# Reading side-chain swaps in a minibinder interface

The target is an Impact N-terminal domain-containing protein from Oceanospirillaceae: MNQYYPCSENFQYETEVKHSRFITYIEHTPSPQDAQAFIVEINQLHPKANHNCWAYIAGTRDNLRCWNCSDDGEPKGTAGKPMLNVLEHSELCEITVVVTRYFGGIKLGAGGLVRAYSQAVSQALKELATTQKIELIPFTLSLPHHLVGDIERALAIPTLQIDQREWTDKLLITGKGTLHDLQSLKQSLTNVWHLIEYKDDQES

The starting binder has 76 residues: SNLYDPNLSAREYLVADFGGERGLARFLVSFRRSYAADNGGASFEDFLDMFFPEADEDLLAFRPFFRRLMREELAQ

Folding the sequences together gives this model.
């Protein structure tokens, strides 16, 4: 499953509904602690705003502990959850959105607020620059020294990151690669695989 | 992706923002359930009146559509 995170600095986007002003701020937040720090920053920037509502997925999307939202004084369920729903149906991760509202004199009902907050986020996301989160899986190889030629040819994958080569009774190699790189590595070593001790972190 | 199209109706934007009709229906049912718990078990029609109370013509015009979505989700 591909995930994408924000790569813009100081991103903001503004929408208006019934003269209320909605300013959407978005930051790359790899952890809930980063998300909360960003929320504090926006609260300090807009201490007189009527509301600073927020939602985040401050980690990988499968880690539900990293999902949260807040209405910040809007009626229960009218801001934070609509914003989080937009993020849920995206491919985004490691993201915090804060929507600052300045009241414009025309009261929005609950449906109007749900629409306004979801649109503030969804319209902002269309302008947001993102990059794909590349998961690098740590691995180790231990092999007889006579296989060094075979292994060095197999390790000639541009996206593999080799962290260490250690020469003891065997050649120990530690590194990181994408799932695809590790599959390619195993495929290229099929004929000698029975002589290689291999471990990666994708299996416990 | 969540691409914005300025020619879509308010209903179509809301459906898109919530990941389709089923996603929107689940949100509305959950929202109504929370509302009823906080407001003495308000009726389904009281919830719809609260949720679509103003002259927001886009949302109000589609009240029967939202009612249908919620009822279909509750029947599951």

The site on the target combines helical surfaces, including Pro82 to His89 and Ala110 to Lys126, with loops around Lys18, Lys76 and Gly109. Small and nonpolar residues such as Pro82, Gly111 and Val114 lie alongside positively charged ones such as Arg115.

All structures and binding effects here are computed, so however plausible, they remain unmeasured predictions. Each step is compared with the parent, the best design up to that point.

## Step 1: Y13N

Binder Tyr13, in helix 1, only grazes target Gln119. Swapping it for asparagine gives a predicted gain, and this variant becomes the parent.

Asn13 has no lasting target contact. Elsewhere, binder Leu3 meets target Leu125, while binder Ala10 and Pro53 lose their contacts with target Arg115 and Gly109, respectively. The benefit may be indirect, through a shift in how the binder sits.

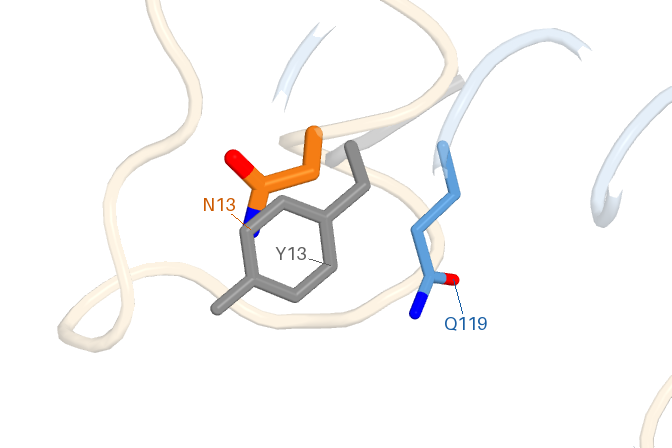
Y13N, with the old side chain in gray, the new one in orange and target Gln119 in blue. Each close-up shows one of several predicted models, with close polar atoms joined by dashes; some don't hold up in repeat predictions, and the text doesn't count them.

## Step 2: F51Q+D56N

Binder Phe51, in helix 3, rests against target Ala110, Gly111 and Val114 and shares a backbone hydrogen bond with Gly111. Binder Asp56, in a loop, brushes target Lys18, Leu108 and Gly112. Together the swaps are predicted to weaken binding greatly, and the parent stays.

No reliable bound arrangement emerges. Polar glutamine may suit the nonpolar patch poorly, but the two swaps cannot be judged separately.

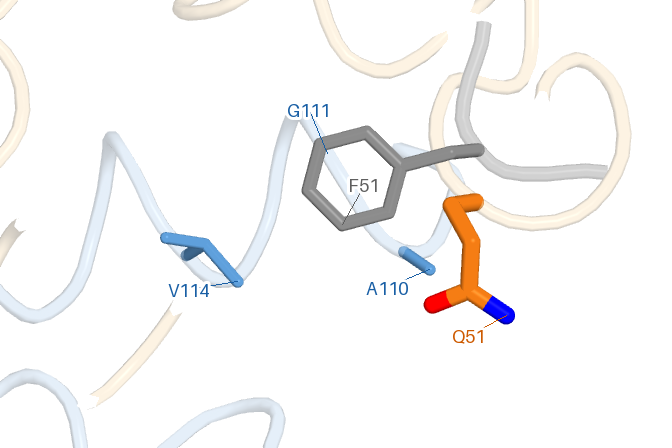
F51Q superimposed on the parent's pose, with target Ala110, Gly111 and Val114.

## Step 3: F18R

In helix 1, binder Phe18 lies against target Pro82, Asn85, Val114 and Ser118, and its backbone hydrogen-bonds to His89. With arginine here, the modelled interaction gets much weaker, so the swap is dropped.

The variant cannot be placed with confidence. A charged group is probably costly to bury where the ring covered proline and valine.

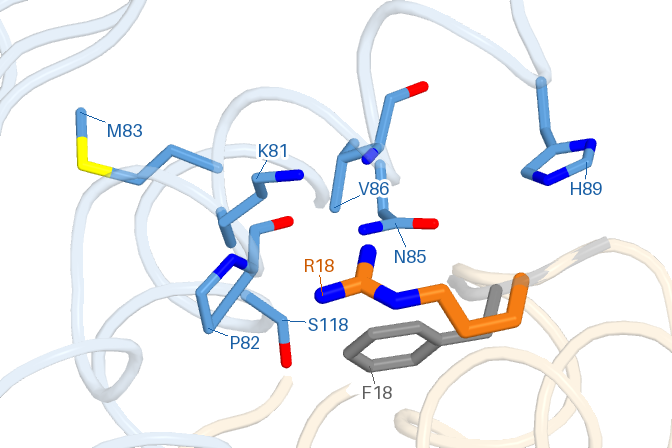
F18R laid over the parent's pose, near target Pro82, Asn85, His89 and Ser118.

## Step 4: F62A

Binder Phe62, in helix 4, makes only glancing contact with target Arg115. The alanine variant is expected to be a stronger binder and is carried forward.

Ala62 makes no persistent target contact, but binder Asp56 now forms a salt bridge with target Arg115. Binder Ala10 also returns to that arginine, and binder Tyr4 meets target Gln119. Removing the ring may let Arg115 settle among better partners.

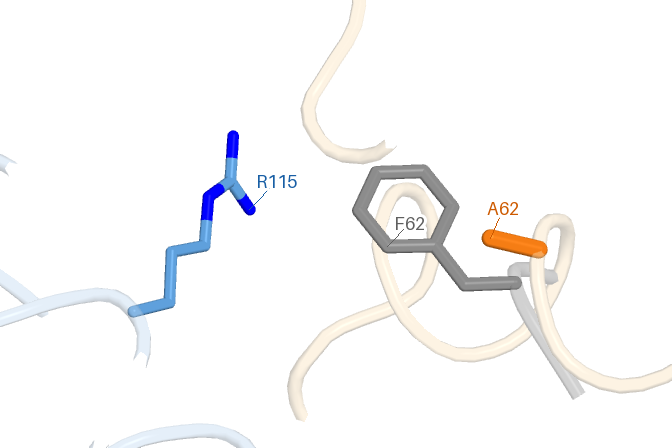
F62A beside target Arg115.

## Step 5: D56S

Serine replaces the binder's loop residue Asp56, now paired with target Arg115. The result is a large predicted loss, and aspartate is kept.

The bound position becomes uncertain. Short and neutral, serine cannot form a salt bridge, which probably explains the loss.

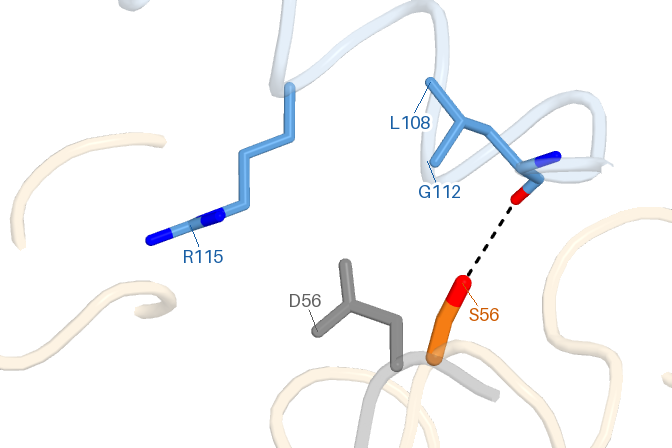
D56S with target Leu108, Gly112 and Arg115.

## Step 6: D56Q

The same binder aspartate, the partner of target Arg115, changes to glutamine. This is predicted to weaken binding sharply, leaving the parent unchanged.

No dependable contacts can be read. Since a longer neutral side chain fares poorly too, negative charge seems to matter more than hydrogen bonding alone.

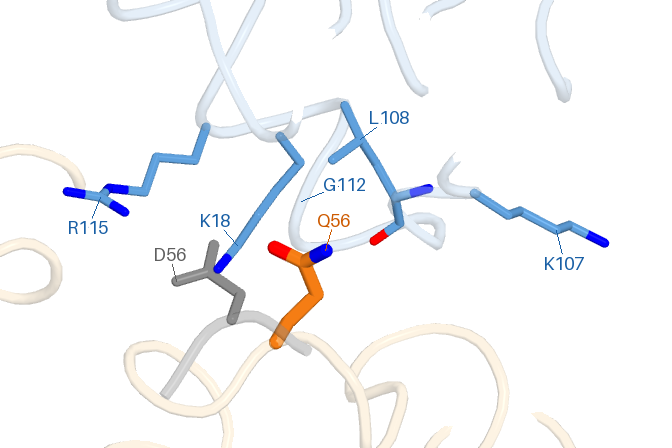
D56Q among target Lys18, Lys107, Leu108, Gly112 and Arg115.

## Step 7: F51R+D56N

These swaps replace binder Phe51, which covers target Ala110, Gly111 and Val114, and binder Asp56, which pairs with target Arg115. The modelled interaction gets far weaker, and neither is kept.

The complex has no well-defined geometry. Adding positive charge and removing negative charge near Arg115 could both hurt, as could losing the ring, but their shares are unknown.

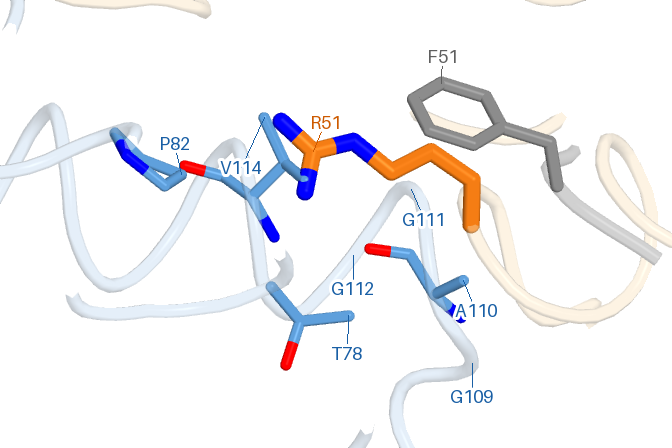
F51R superimposed on the parent's pose, near target Ala110, Gly111 and Val114.

## Step 8: F27I

Binder Phe27 reaches from helix 2 to target Pro82 and Val114. Isoleucine brings a large predicted loss, so phenylalanine stays.

The variant finds no convincing placement. Isoleucine is also nonpolar, which suggests that the ring's reach or flat shape is needed.

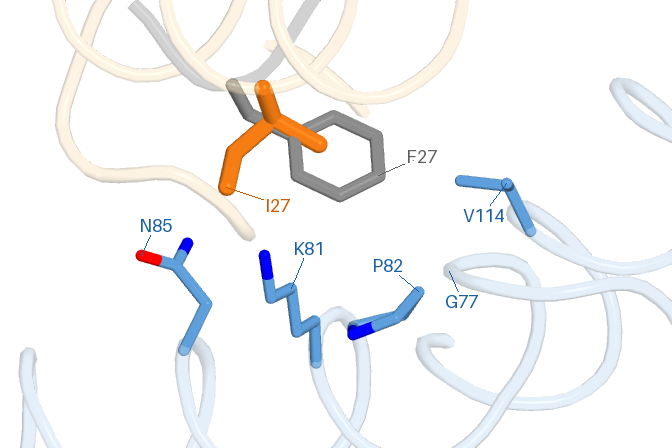
F27I with target Gly77, Lys81, Pro82, Asn85 and Val114.

## Step 9: F18E+S34E

Binder Phe18 contacts target Pro82, Asn85 and Val114, while binder Ser34, in helix 2, hydrogen-bonds to target Lys76. With glutamate at both positions, the design is expected to be a much weaker binder and is set aside.

Its binding mode is unresolved. The result fits a penalty for charge at position 18, as in step 3, though S34E may contribute.

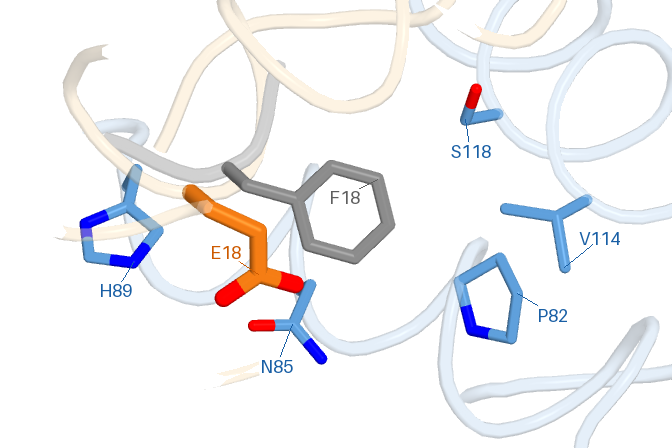
F18E laid over the parent's pose, with target Pro82, Asn85, His89, Val114 and Ser118.

## Step 10: G19T

Gly19, in a binder loop, lightly touches target His89. Threonine is predicted to weaken binding severely, and the parent stands.

There is no trustworthy pose to inspect. Glycine permits backbone angles that branched threonine resists, and this loop may depend on them.

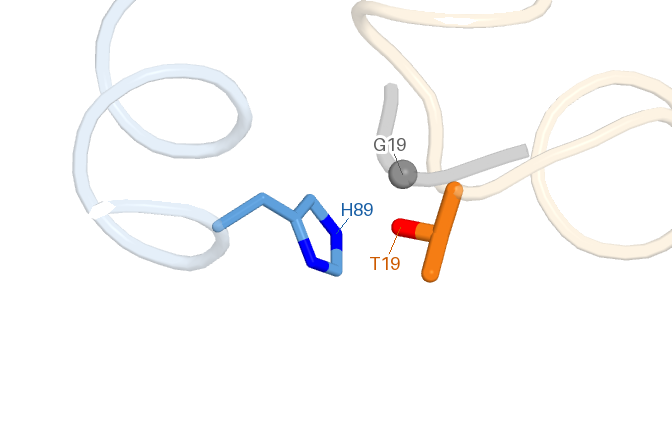
G19T beside target His89.

## Step 11: F31V

Binder Phe31, in helix 2, lies across target Gly77, Thr78 and Ala110. Valine makes the modelled interaction much weaker and is not retained.

The new contacts cannot be assigned reliably. Valine is probably too short to cover these small residues as the ring does.

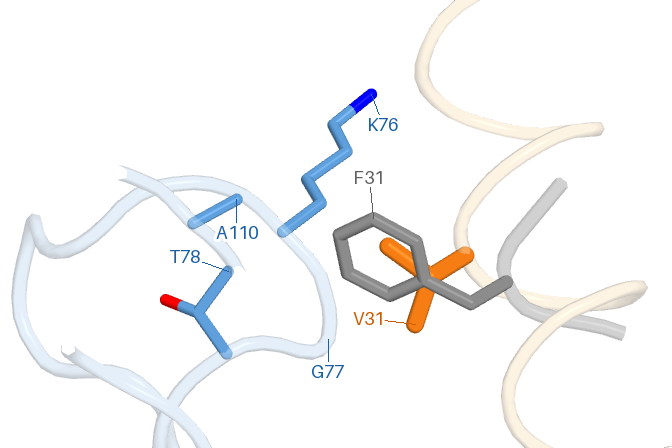
F31V with target Lys76, Gly77, Thr78 and Ala110.

## Step 12: P6D

The binder's loop residue Pro6 just reaches target Lys126. With aspartate, predicted binding is essentially unchanged, so the parent is kept.

Asp6 forms no stable target contact. An opposite charge nearby apparently adds little unless the groups actually pair.

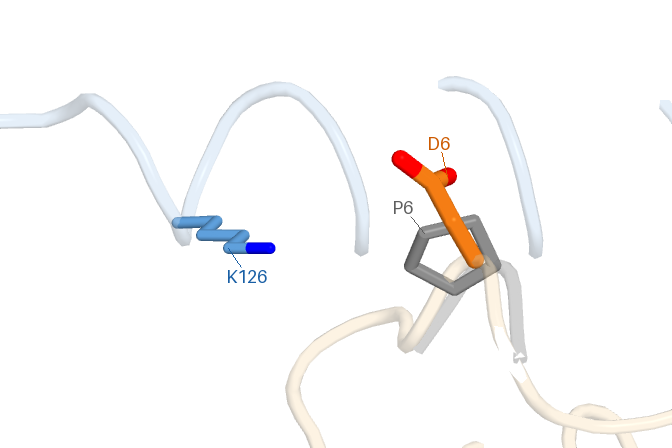
P6D near target Lys126.

## Step 13: F44L+P53E

Binder Phe44, in helix 3, has no consistent target contact, while Pro53, in the following loop, sits against target Leu108 and Gly109. The pair yields a predicted gain, and both swaps enter the parent.

Leu44 likewise stays off the target, and Glu53 only skims target Leu108, Gly109 and Ala110. The backbone hydrogen bond to target Lys18 passes from binder Ala55 to Glu54. Binder Leu3 gains contact with target Ser122, while binder Met50 and Phe51 lose target Ala110. The loop may settle more favorably, but the contacts offer no clear explanation, and neither swap can be credited alone.

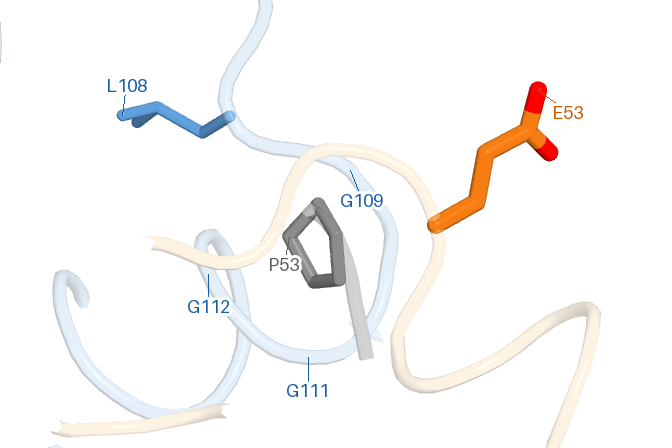
P53E with target Leu108, Gly109, Gly111 and Gly112.

## Step 14: F18V+D38Q

Binder Phe18 covers target Pro82, Asn85 and Val114, and binder Asp38, in helix 2, forms a salt bridge with target Lys76. Swapping both causes a large predicted loss, and the parent remains.

Val18 keeps Asn85 and the backbone hydrogen bond to target His89, but misses Pro82 and Val114. Gln38 touches Lys76 without pairing charges, and binder Asp17 loses its hydrogen bond to target Ser118. Both nonpolar and polar losses probably contribute.

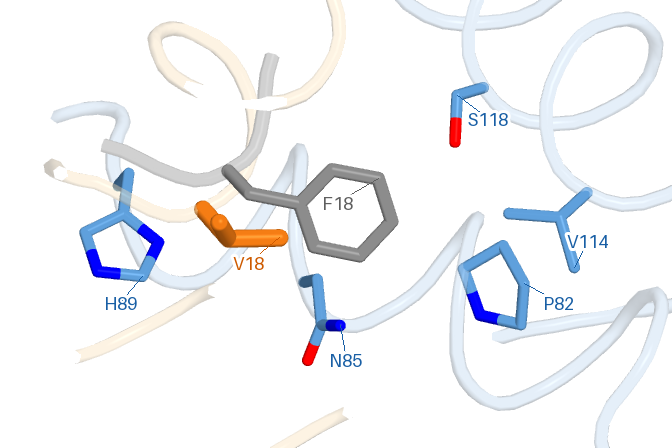
F18V with target Pro82, Asn85, His89, Val114 and Ser118.

## Step 15: G19Q

Glutamine replaces binder Gly19, which has only faint contact with target His89. The variant is expected to be a weaker binder and is not adopted.

Gln19 rests on His89, and binder Met50 regains target Ala110, but the backbone of binder Phe18 loses its hydrogen bond to His89. As with threonine, a side chain here may distort the loop, outweighing the added contact.

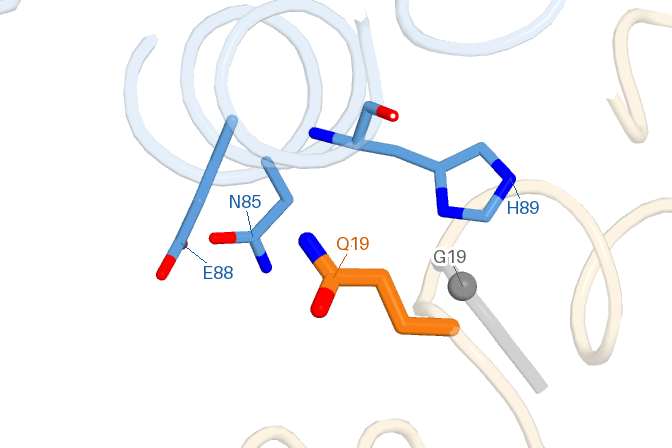
G19Q with target Asn85, Glu88 and His89.

## The best design and what the target wants

The best design carries Y13N+F44L+P53E+F62A and is predicted to bind far more strongly than the start, with a confidently modelled interface.

Its sequence is: SNLYDPNLSARENLVADFGGERGLARFLVSFRRSYAADNGGASLEDFLDMFFEEADEDLLAARPFFRRLMREELAQ

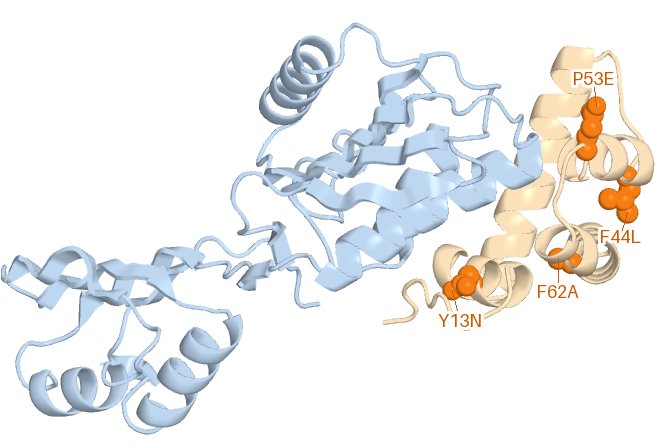
The final complex, with the target in pale blue, the binder in pale orange and side chains that differ from the start as orange spheres.

The predictions favor aromatic rings over the target's small and nonpolar residues: binder Phe18 and Phe27 on Pro82 and Val114, Phe31 on Gly77 and Thr78, and Phe51 on Gly111 and Val114. The evidence for Phe51 comes only from paired swaps.

Around these rings, they favor acidic side chains, most clearly binder Asp56 opposite target Arg115. In the model, binder Asp58 also pairs with Arg115, Asp38 pairs with target Lys76, and Asp17 hydrogen-bonds to target Ser118 and Ser122, though none of these is tested alone. Binder Leu3 and Tyr4 extend the interface along the target helix toward Lys126.

The predictions also favor glycine at binder position 19 and smaller residues at 13 and 62, where rings scarcely reach the target. They argue against shrinking or charging the central rings, neutralizing Asp56, or adding a contact at the expense of a backbone hydrogen bond.